Engineer: The target is a globin from Teredinibacter: MNHSADFNDSFERNISNNYEMFFQAFYESFQAKSPEIKAVFQNTEKSRRHEMLEDSILMLMECSLNHAPSEHICRLAEFHRERGIPEAMYDVWLESLVETLYRLDAEFTAAEEEAWRAVLLPGISYMRQHAY

The starting nanobody, numbered sequentially along its chain, is: QVQLVESGGGLVRTGGSLRLSCAASGSFFGHGNRKWYRQAPGLQREWIATIRRRIKPKYASSVEGRFTGSRENEETVYLYLNNLEPEDTAVYYCEVDISLLGEEYWGQGTQVTVSS

Predicted complex (target, then binder):
Amino acid sequence: MNHSADFNDSFERNISNNYEMFFQAFYESFQAKSPEIKAVFQNTEKSRRHEMLEDSILMLMECSLNHAPSEHICRLAEFHRERGIPEAMYDVWLESLVETLYRLDAEFTAAEEEAWRAVLLPGISYMRQHAY
Amino acid sequence: QVQLVESGGGLVRTGGSLRLSCAASGSFFGHGNRKWYRQAPGLQREWIATIRRRIKPKYASSVEGRFTGSRENEETVYLYLNNLEPEDTAVYYCEVDISLLGEEYWGQGTQVTVSS
Repeated sequence: MNHSADFNDSFERNISNNYEMFFQAFYESFQAKSPEIKAVFQNTEKSRRHEMLEDSILMLMECSLNHAPSEHICRLAEFHRERGIPEAMYDVWLESLVETLYRLDAEFTAAEEEAWRAVLLPGISYMRQHAY
Repeated sequence: QVQLVESGGGLVRTGGSLRLSCAASGSFFGHGNRKWYRQAPGLQREWIATIRRRIKPKYASSVEGRFTGSRENEETVYLYLNNLEPEDTAVYYCEVDISLLGEEYWGQGTQVTVSS
């Protein structure tokens, strides 16, 4: 199954063409999941948070394209381990992203959801294993 | 590591145009936004443009309408400098900011000189 077209089409609609609104909605959803998540971002500027989410998606895409963790994913995993980031937070992050896609994009489909999960899960799995 | 090389600078008359390029190598896709800065003699470095992978570019008000950024491919972005003025004389730098890791990578810069 080639997930590239479904991922790219939905990425263009939601991030390339709707960057500010999409990332704002994502962080509202993600921070609402728990006080611990809200606390992580309370001292982070809005523009920096948006850049961090963009970086996260790009790094996970790289991991999927290369079928291997990158140097940057490895360093991020070590950072999370040192800060004691709970394993469940990766699941909450991914679900918040998918929820935001469904909420903001009337054209978003189950096939596109499957593509996003297929692209992002390999890097998330690496980080989960490294952190624990 | 990300390595950046700027080129395309030079001497140009007021009202002229130049195309700067920034080529990235090493790390995959330069994981942050590709940014342009400039530094005139005796002044602090000034942000002028951000060129994203698939998101609309942003520009400083001082260059908006005159400068245009575009991405040629995964490795190379351009900055088109139009209607240049002597105040645009500076070393122009390309930068990648990986905000998630707090990392910055800079090129060596390319000199743009605008004569009257």

Analyst: Every structure and binding effect discussed here is computed, not measured.

Engineer: What does K58Y+E103D do?

Analyst: It underperforms the starting design in silico. The binder trades a CDR2 lysine for an aromatic ring and shortens a CDR3 acid. Neither design has a reliable placement on the globin, so contacts cannot explain the difference.

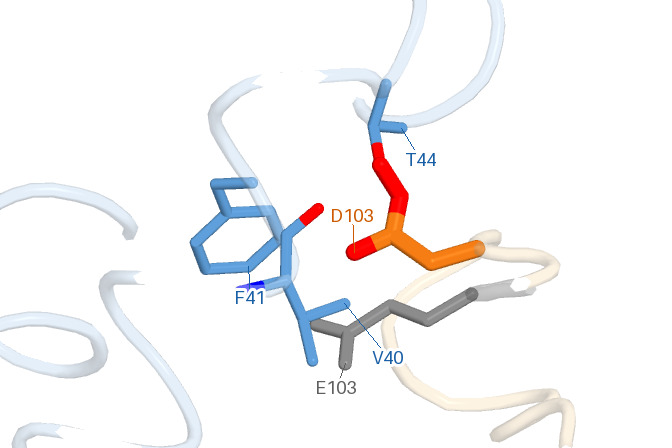
E103D near target V40, F41 and T44, with the old binder laid onto the new pose, the old side chain gray, the new one orange and target residues blue. Throughout, dashed lines are the polar contacts of just the one model drawn; the text counts only contacts that most of the models share.

Engineer: And H31R+E103W?

Analyst: This pair is predicted to weaken binding. CDR1 gains a positive charge and CDR3 swaps an acid for a bulky ring, but where the binder sits remains uncertain.

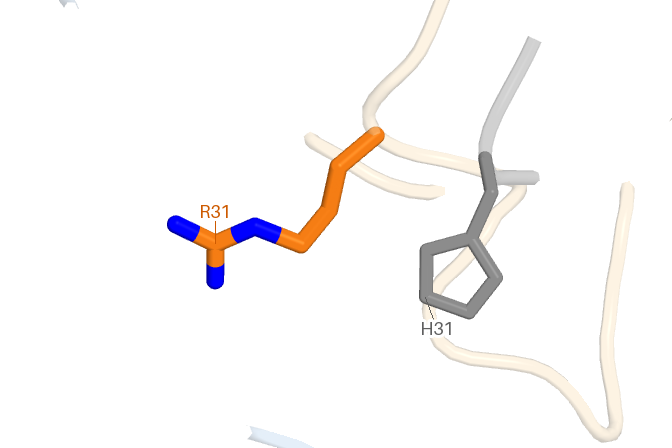
H31R, with the old binder laid onto the new pose and no target residue near enough to draw.

Engineer: How about K35V+I98Y?

Analyst: It is expected to reduce affinity. It removes a CDR1 charge and enlarges a CDR3 side chain, with no dependable interface to interpret.

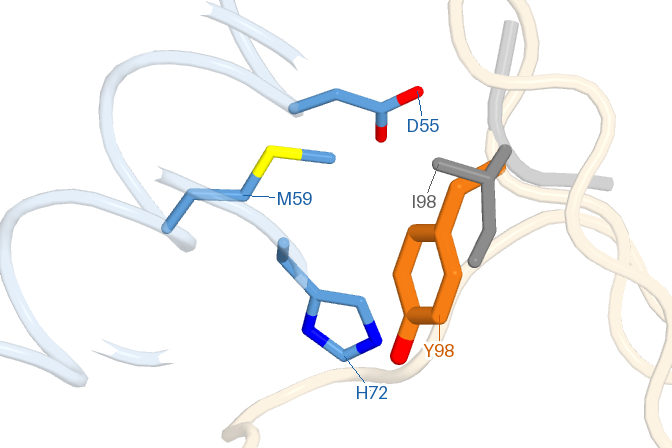
I98Y near target D55, M59 and H72.

Engineer: What happens with N33D+G102V?

Analyst: The variant underperforms in silico. Aspartate adds negative charge to CDR1 and valine may stiffen CDR3, though their partners are unresolved.

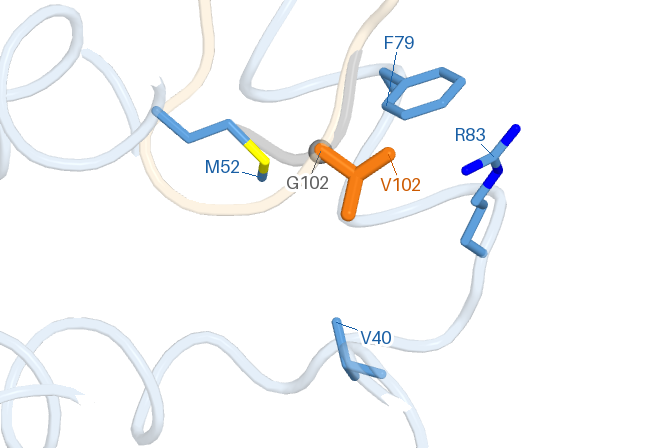
G102V near target V40, M52, F79 and R83, with the old binder laid onto the new pose.

Engineer: And I98M+Y105N, both in CDR3?

Analyst: They are predicted to weaken binding. A branched side chain becomes flexible and an aromatic becomes a small amide, without settling the binder's position.

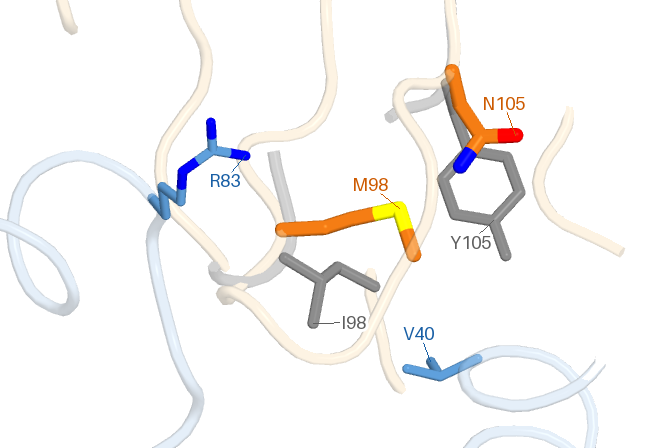
I98M+Y105N near target V40 and R83, with the old binder laid onto the new pose.

Engineer: What about N33G+L101W?

Analyst: That combination is expected to reduce affinity. Glycine can loosen CDR1 and tryptophan adds bulk to CDR3, but the modelled complex is too uncertain to supply a reason.

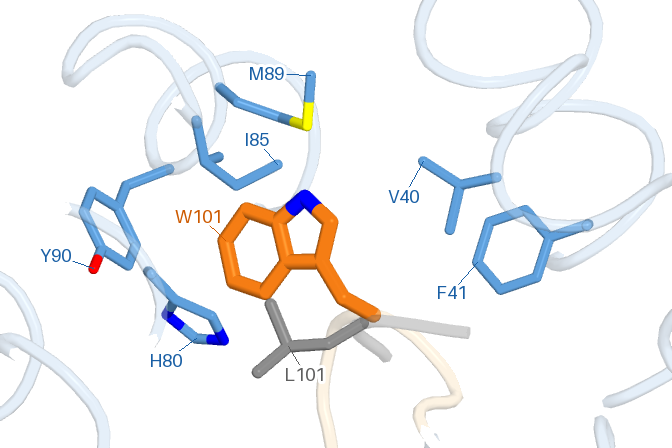
L101W near target V40, F41, H80, I85, M89 and Y90, with the old binder laid onto the new pose.

Engineer: How does S99H+E103R fare?

Analyst: It underperforms in silico, so the starting design is still the incumbent. A larger residue and a reversed charge in CDR3 yield no trustworthy placement.

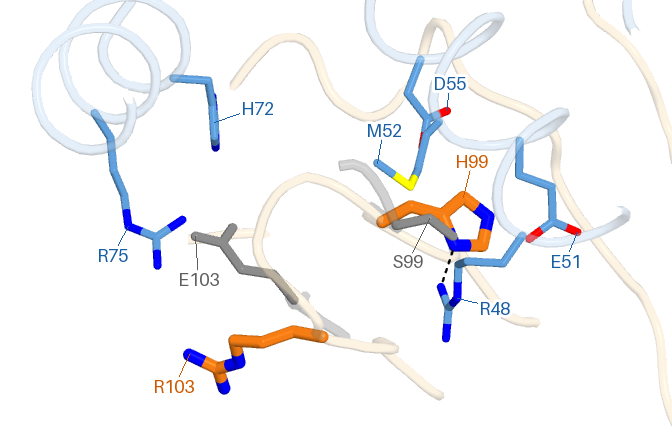
S99H+E103R near target R48, E51, M52, D55, H72 and R75.

Engineer: And N33S+S99A?

Analyst: It outperforms the start in silico and becomes the incumbent, now with a defined interface. In CDR3, binder A99 rests against target R48, E51 and M52, while its backbone hydrogen-bonds to target D55. Binder S33, in CDR1, has no consistent partner. A methyl group may suit this spot because it can be buried without stripping water from a hydroxyl, though the pairing leaves each substitution's share unknown.

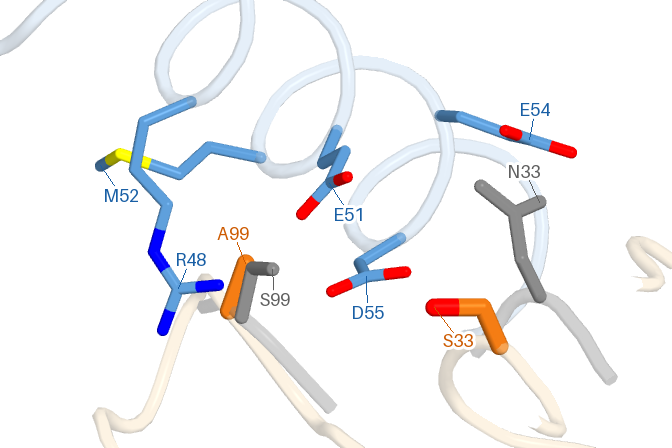
N33S+S99A near target R48, E51, M52, E54 and D55.

Engineer: What does K35V+R54P do to that design?

Analyst: It is predicted to weaken binding sharply. In the incumbent, CDR1's K35 forms a salt bridge with target E51, despite lying near target R48. CDR2's R54 pairs with target E12, lies against F11, and hydrogen-bonds to N8 and, through its backbone, S16. The variant has no reliable placement, plausibly because both charges disappear and proline constrains the loop.

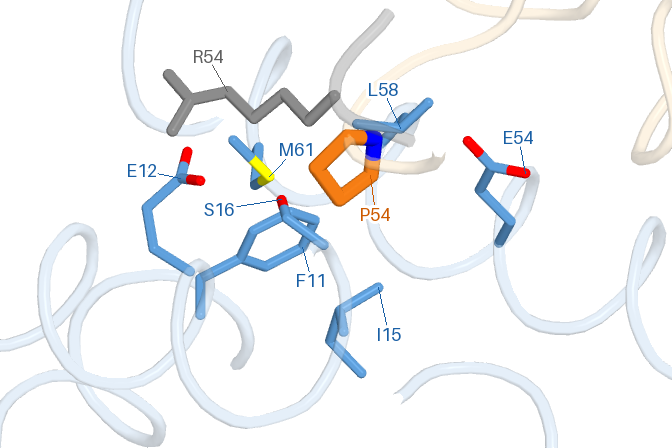
R54P near target F11, E12, I15 and S16, with the variant laid onto the earlier design's pose.

Engineer: And A99S+L101I?

Analyst: It underperforms by a wide margin in silico, and the binder's position becomes uncertain again. Serine returns a hydroxyl to the spot alanine occupies, while isoleucine reshapes binder L101, which contacts target M59, H72 and L76. This fits a preference for alanine at 99, but either substitution could be responsible.

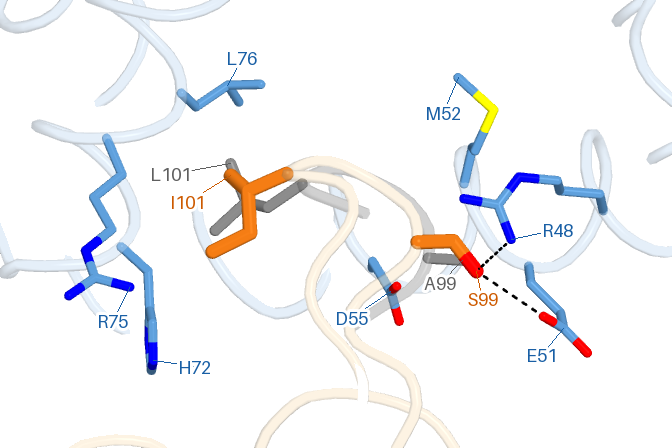
A99S+L101I near target R48, E51, M52, D55, H72, R75 and L76.

Engineer: What about F29S+L100I?

Analyst: This pair is expected to enhance affinity and is carried forward. In CDR1, F29 only grazes target E62, whereas S29 hydrogen-bonds to target H72. In CDR3, I100 keeps leucine's contacts with target M52, D55, M59 and L76, including the backbone hydrogen bond to D55, but leaves S56. The gain could come from replacing a little-used aromatic with a polar partner, or from isoleucine's fit against this largely nonpolar patch.

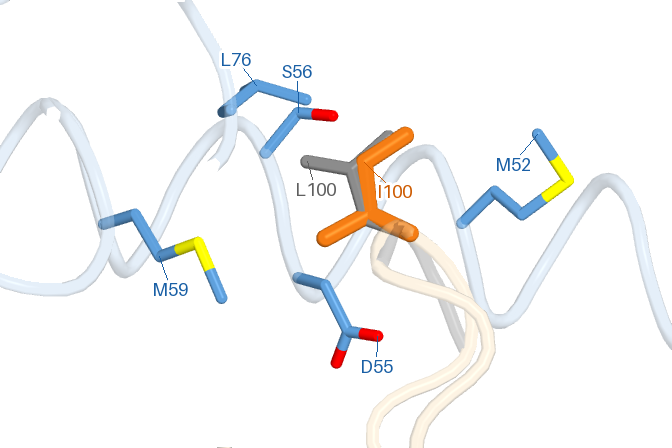
L100I near target M52, D55, S56, M59 and L76.

Engineer: How does R54K+E103A compare?

Analyst: It is expected to reduce affinity greatly, and no dependable placement survives. Binder R54 normally pairs with target E12 and leans on F11 and L58. Lysine keeps the charge but lacks arginine's broad, flat tip. Alanine, meanwhile, cannot replace binder E103's salt bridge to target R75. Either loss may matter.

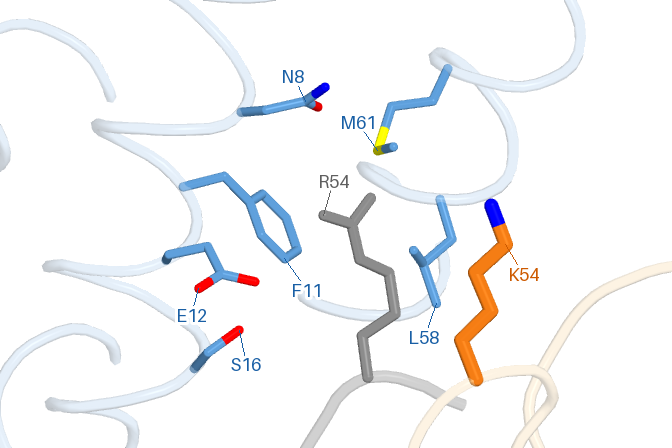
R54K near target N8, F11, E12, S16, L58 and M61.

Engineer: And G32N+S33R in CDR1?

Analyst: It is predicted to strengthen binding substantially, making it the incumbent. Binder G32 merely brushes target D55, while N32 hydrogen-bonds to target E54 and contacts L58. Binder R33, replacing an unengaged serine, lies along target E51 and forms salt bridges with E54 and D55. An amide and a long cation probably complement this acidic helix, although their contributions are not separated. Elsewhere in the loop, binder S27 gains a hydrogen bond to target E71, binder F28 meets target E71 and H72, and binder H31 loses target M59 and E62.

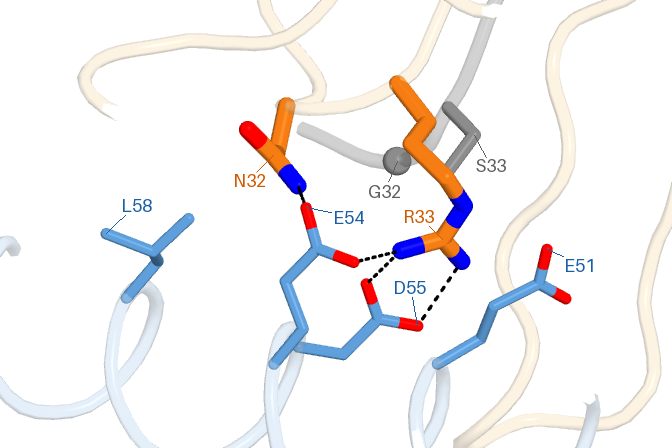
G32N+S33R near target E51, E54, D55 and L58.

Engineer: What comes of F28N+I55L?

Analyst: It underperforms the incumbent in silico. Binder F28 spreads across target E71, H72 and R75, whereas N28 makes no lasting contact. In CDR2, L55 touches target I15, Y19 and E54 just as isoleucine does, and binder R54 gains contact with target L58. Losing the ring is the visible change, but leucine's different shape could also be costly.

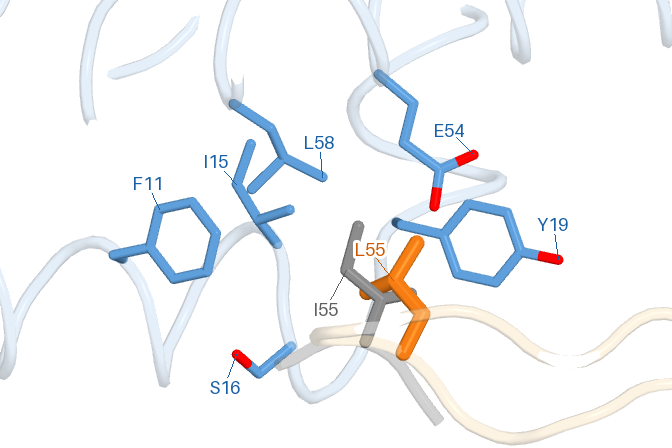
I55L near target F11, I15, S16, Y19, E54 and L58.

Engineer: And S27T+F28V?

Analyst: Predicted binding is about unchanged, and the incumbent stays. Binder T27 trades serine's hydrogen bond to target E71 for packing there and a backbone hydrogen bond to H72. Binder V28 loses the ring's contacts, while binder R33 gains contacts with target E51 and E54, and binder I55 with target F11. Those gains may compensate, or F28 may be dispensable, which would point toward I55L in the previous variant.

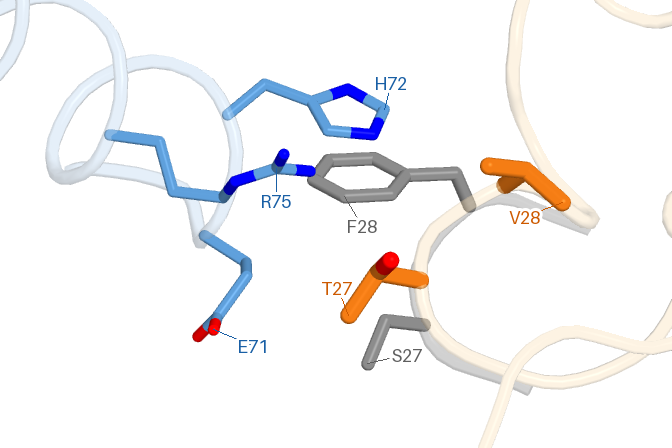
S27T+F28V near target E71, H72 and R75.

Engineer: What about I55Q+K56D in CDR2?

Analyst: In silico, it underperforms badly. Binder Q55 still touches target Y19 and hydrogen-bonds to E54, but loses I15. Binder K56 contacts target N17 and shares a backbone hydrogen bond with S16, and D56 keeps neither. Also gone are binder R52's salt bridge to target E54, binder R54's bond to target N8 and binder F28's contact with target E71, although binder L101 reaches target H72. Lost nonpolar packing and a new negative charge near an acidic surface may together unsettle the loop.

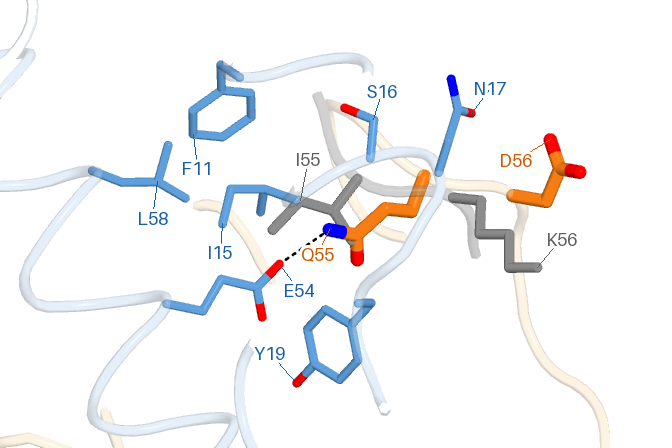
I55Q+K56D near target F11, I15, S16, N17, Y19, E54 and L58.

Engineer: How does D97Q+I100Y in CDR3 do?

Analyst: It is predicted to weaken binding markedly. Binder D97's salt bridge to target R48 disappears, and Q97 only skims target E51. Binder Y100 keeps target M52 and L76 and reaches F79, but gives up M59 and D55, backbone hydrogen bond included. CDR1 contacts also shift, with binder N32 switching from target E54 to D55. Tyrosine may be too bulky here, though the missing charge pair could matter as much.

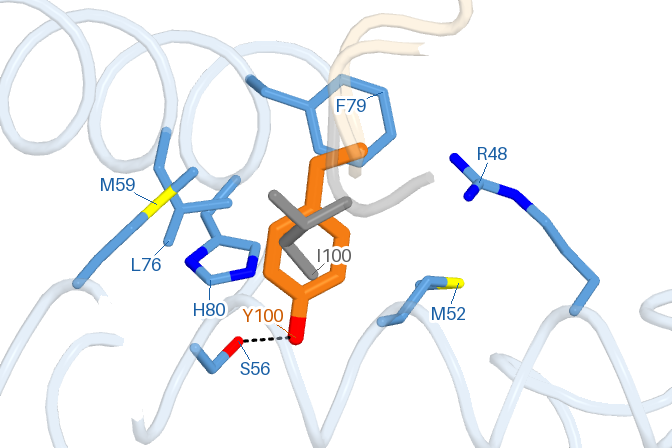
I100Y near target R48, M52, S56, M59, L76, F79 and H80.

Engineer: And S27N+I55R?

Analyst: The pair is expected to reduce affinity considerably. Binder N27 preserves the hydrogen bond to target E71. Binder R55 contacts target S16 and Y19 and forms a salt bridge with E54, but leaves I15. Binder R53 gains a bridge to target E62, while binder R52 and K58 lose theirs to target E54 and E20. The new arginine may simply displace an existing charge pair while sacrificing nonpolar packing.

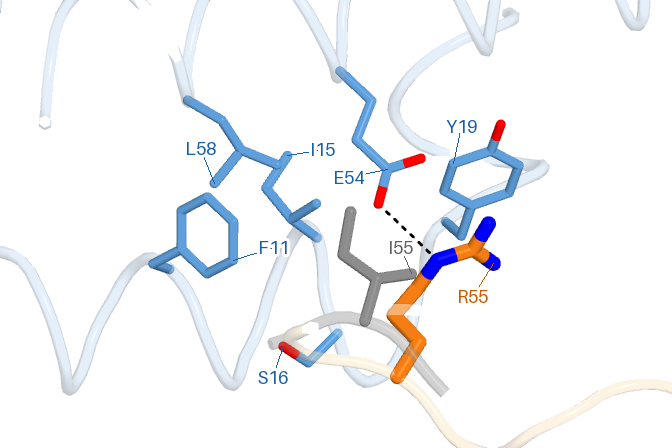
I55R near target F11, I15, S16, Y19, E54 and L58.

Engineer: Which design is best overall?

Analyst: The incumbent, carrying F29S+G32N+N33R+S99A+L100I, far outperforms the start in silico and has a confidently predicted interface: QVQLVESGGGLVRTGGSLRLSCAASGSFSGHNRRKWYRQAPGLQREWIATIRRRIKPKYASSVEGRFTGSRENEETVYLYLNNLEPEDTAVYYCEVDIAILGEEYWGQGTQVTVSS

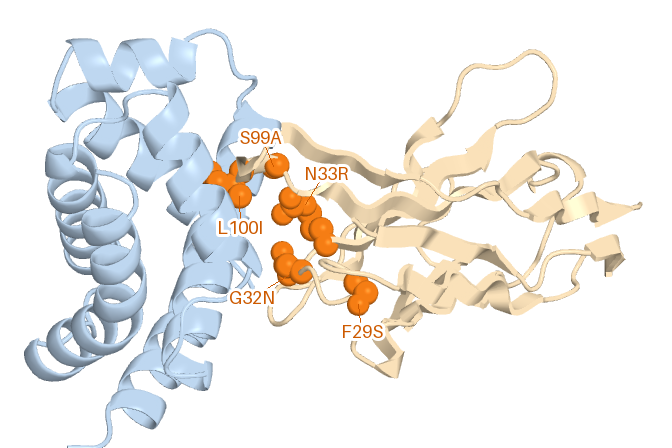
The final complex, with the target pale blue, the binder pale orange and side chains that differ from the start as orange spheres.

Engineer: So what does this target want from a binder?

Analyst: The predictions favor hydrogen-bond donors and positive charge facing target E51, E54 and D55, supplied by binder N32, R33, K35 and R52. In CDR3, they favor a small nonpolar A99 and aliphatic I100 and L101, which between them cover target M52, M59 and L76. In CDR2, they favor I55 against target I15 and Y19, with K56 alongside target S16 and N17. Salt bridges surround these contacts, joining binder R54, K58, D97 and E103 to target E12, E20, R48 and R75, respectively.

Binder positions 27 and 28 appear more tolerant. The predictions argue against polar or charged residues at 55, serine or histidine at 99, a large aromatic at 100, and disturbing the established salt bridges. Because every variant pairs its substitutions, these single-position preferences remain inferences.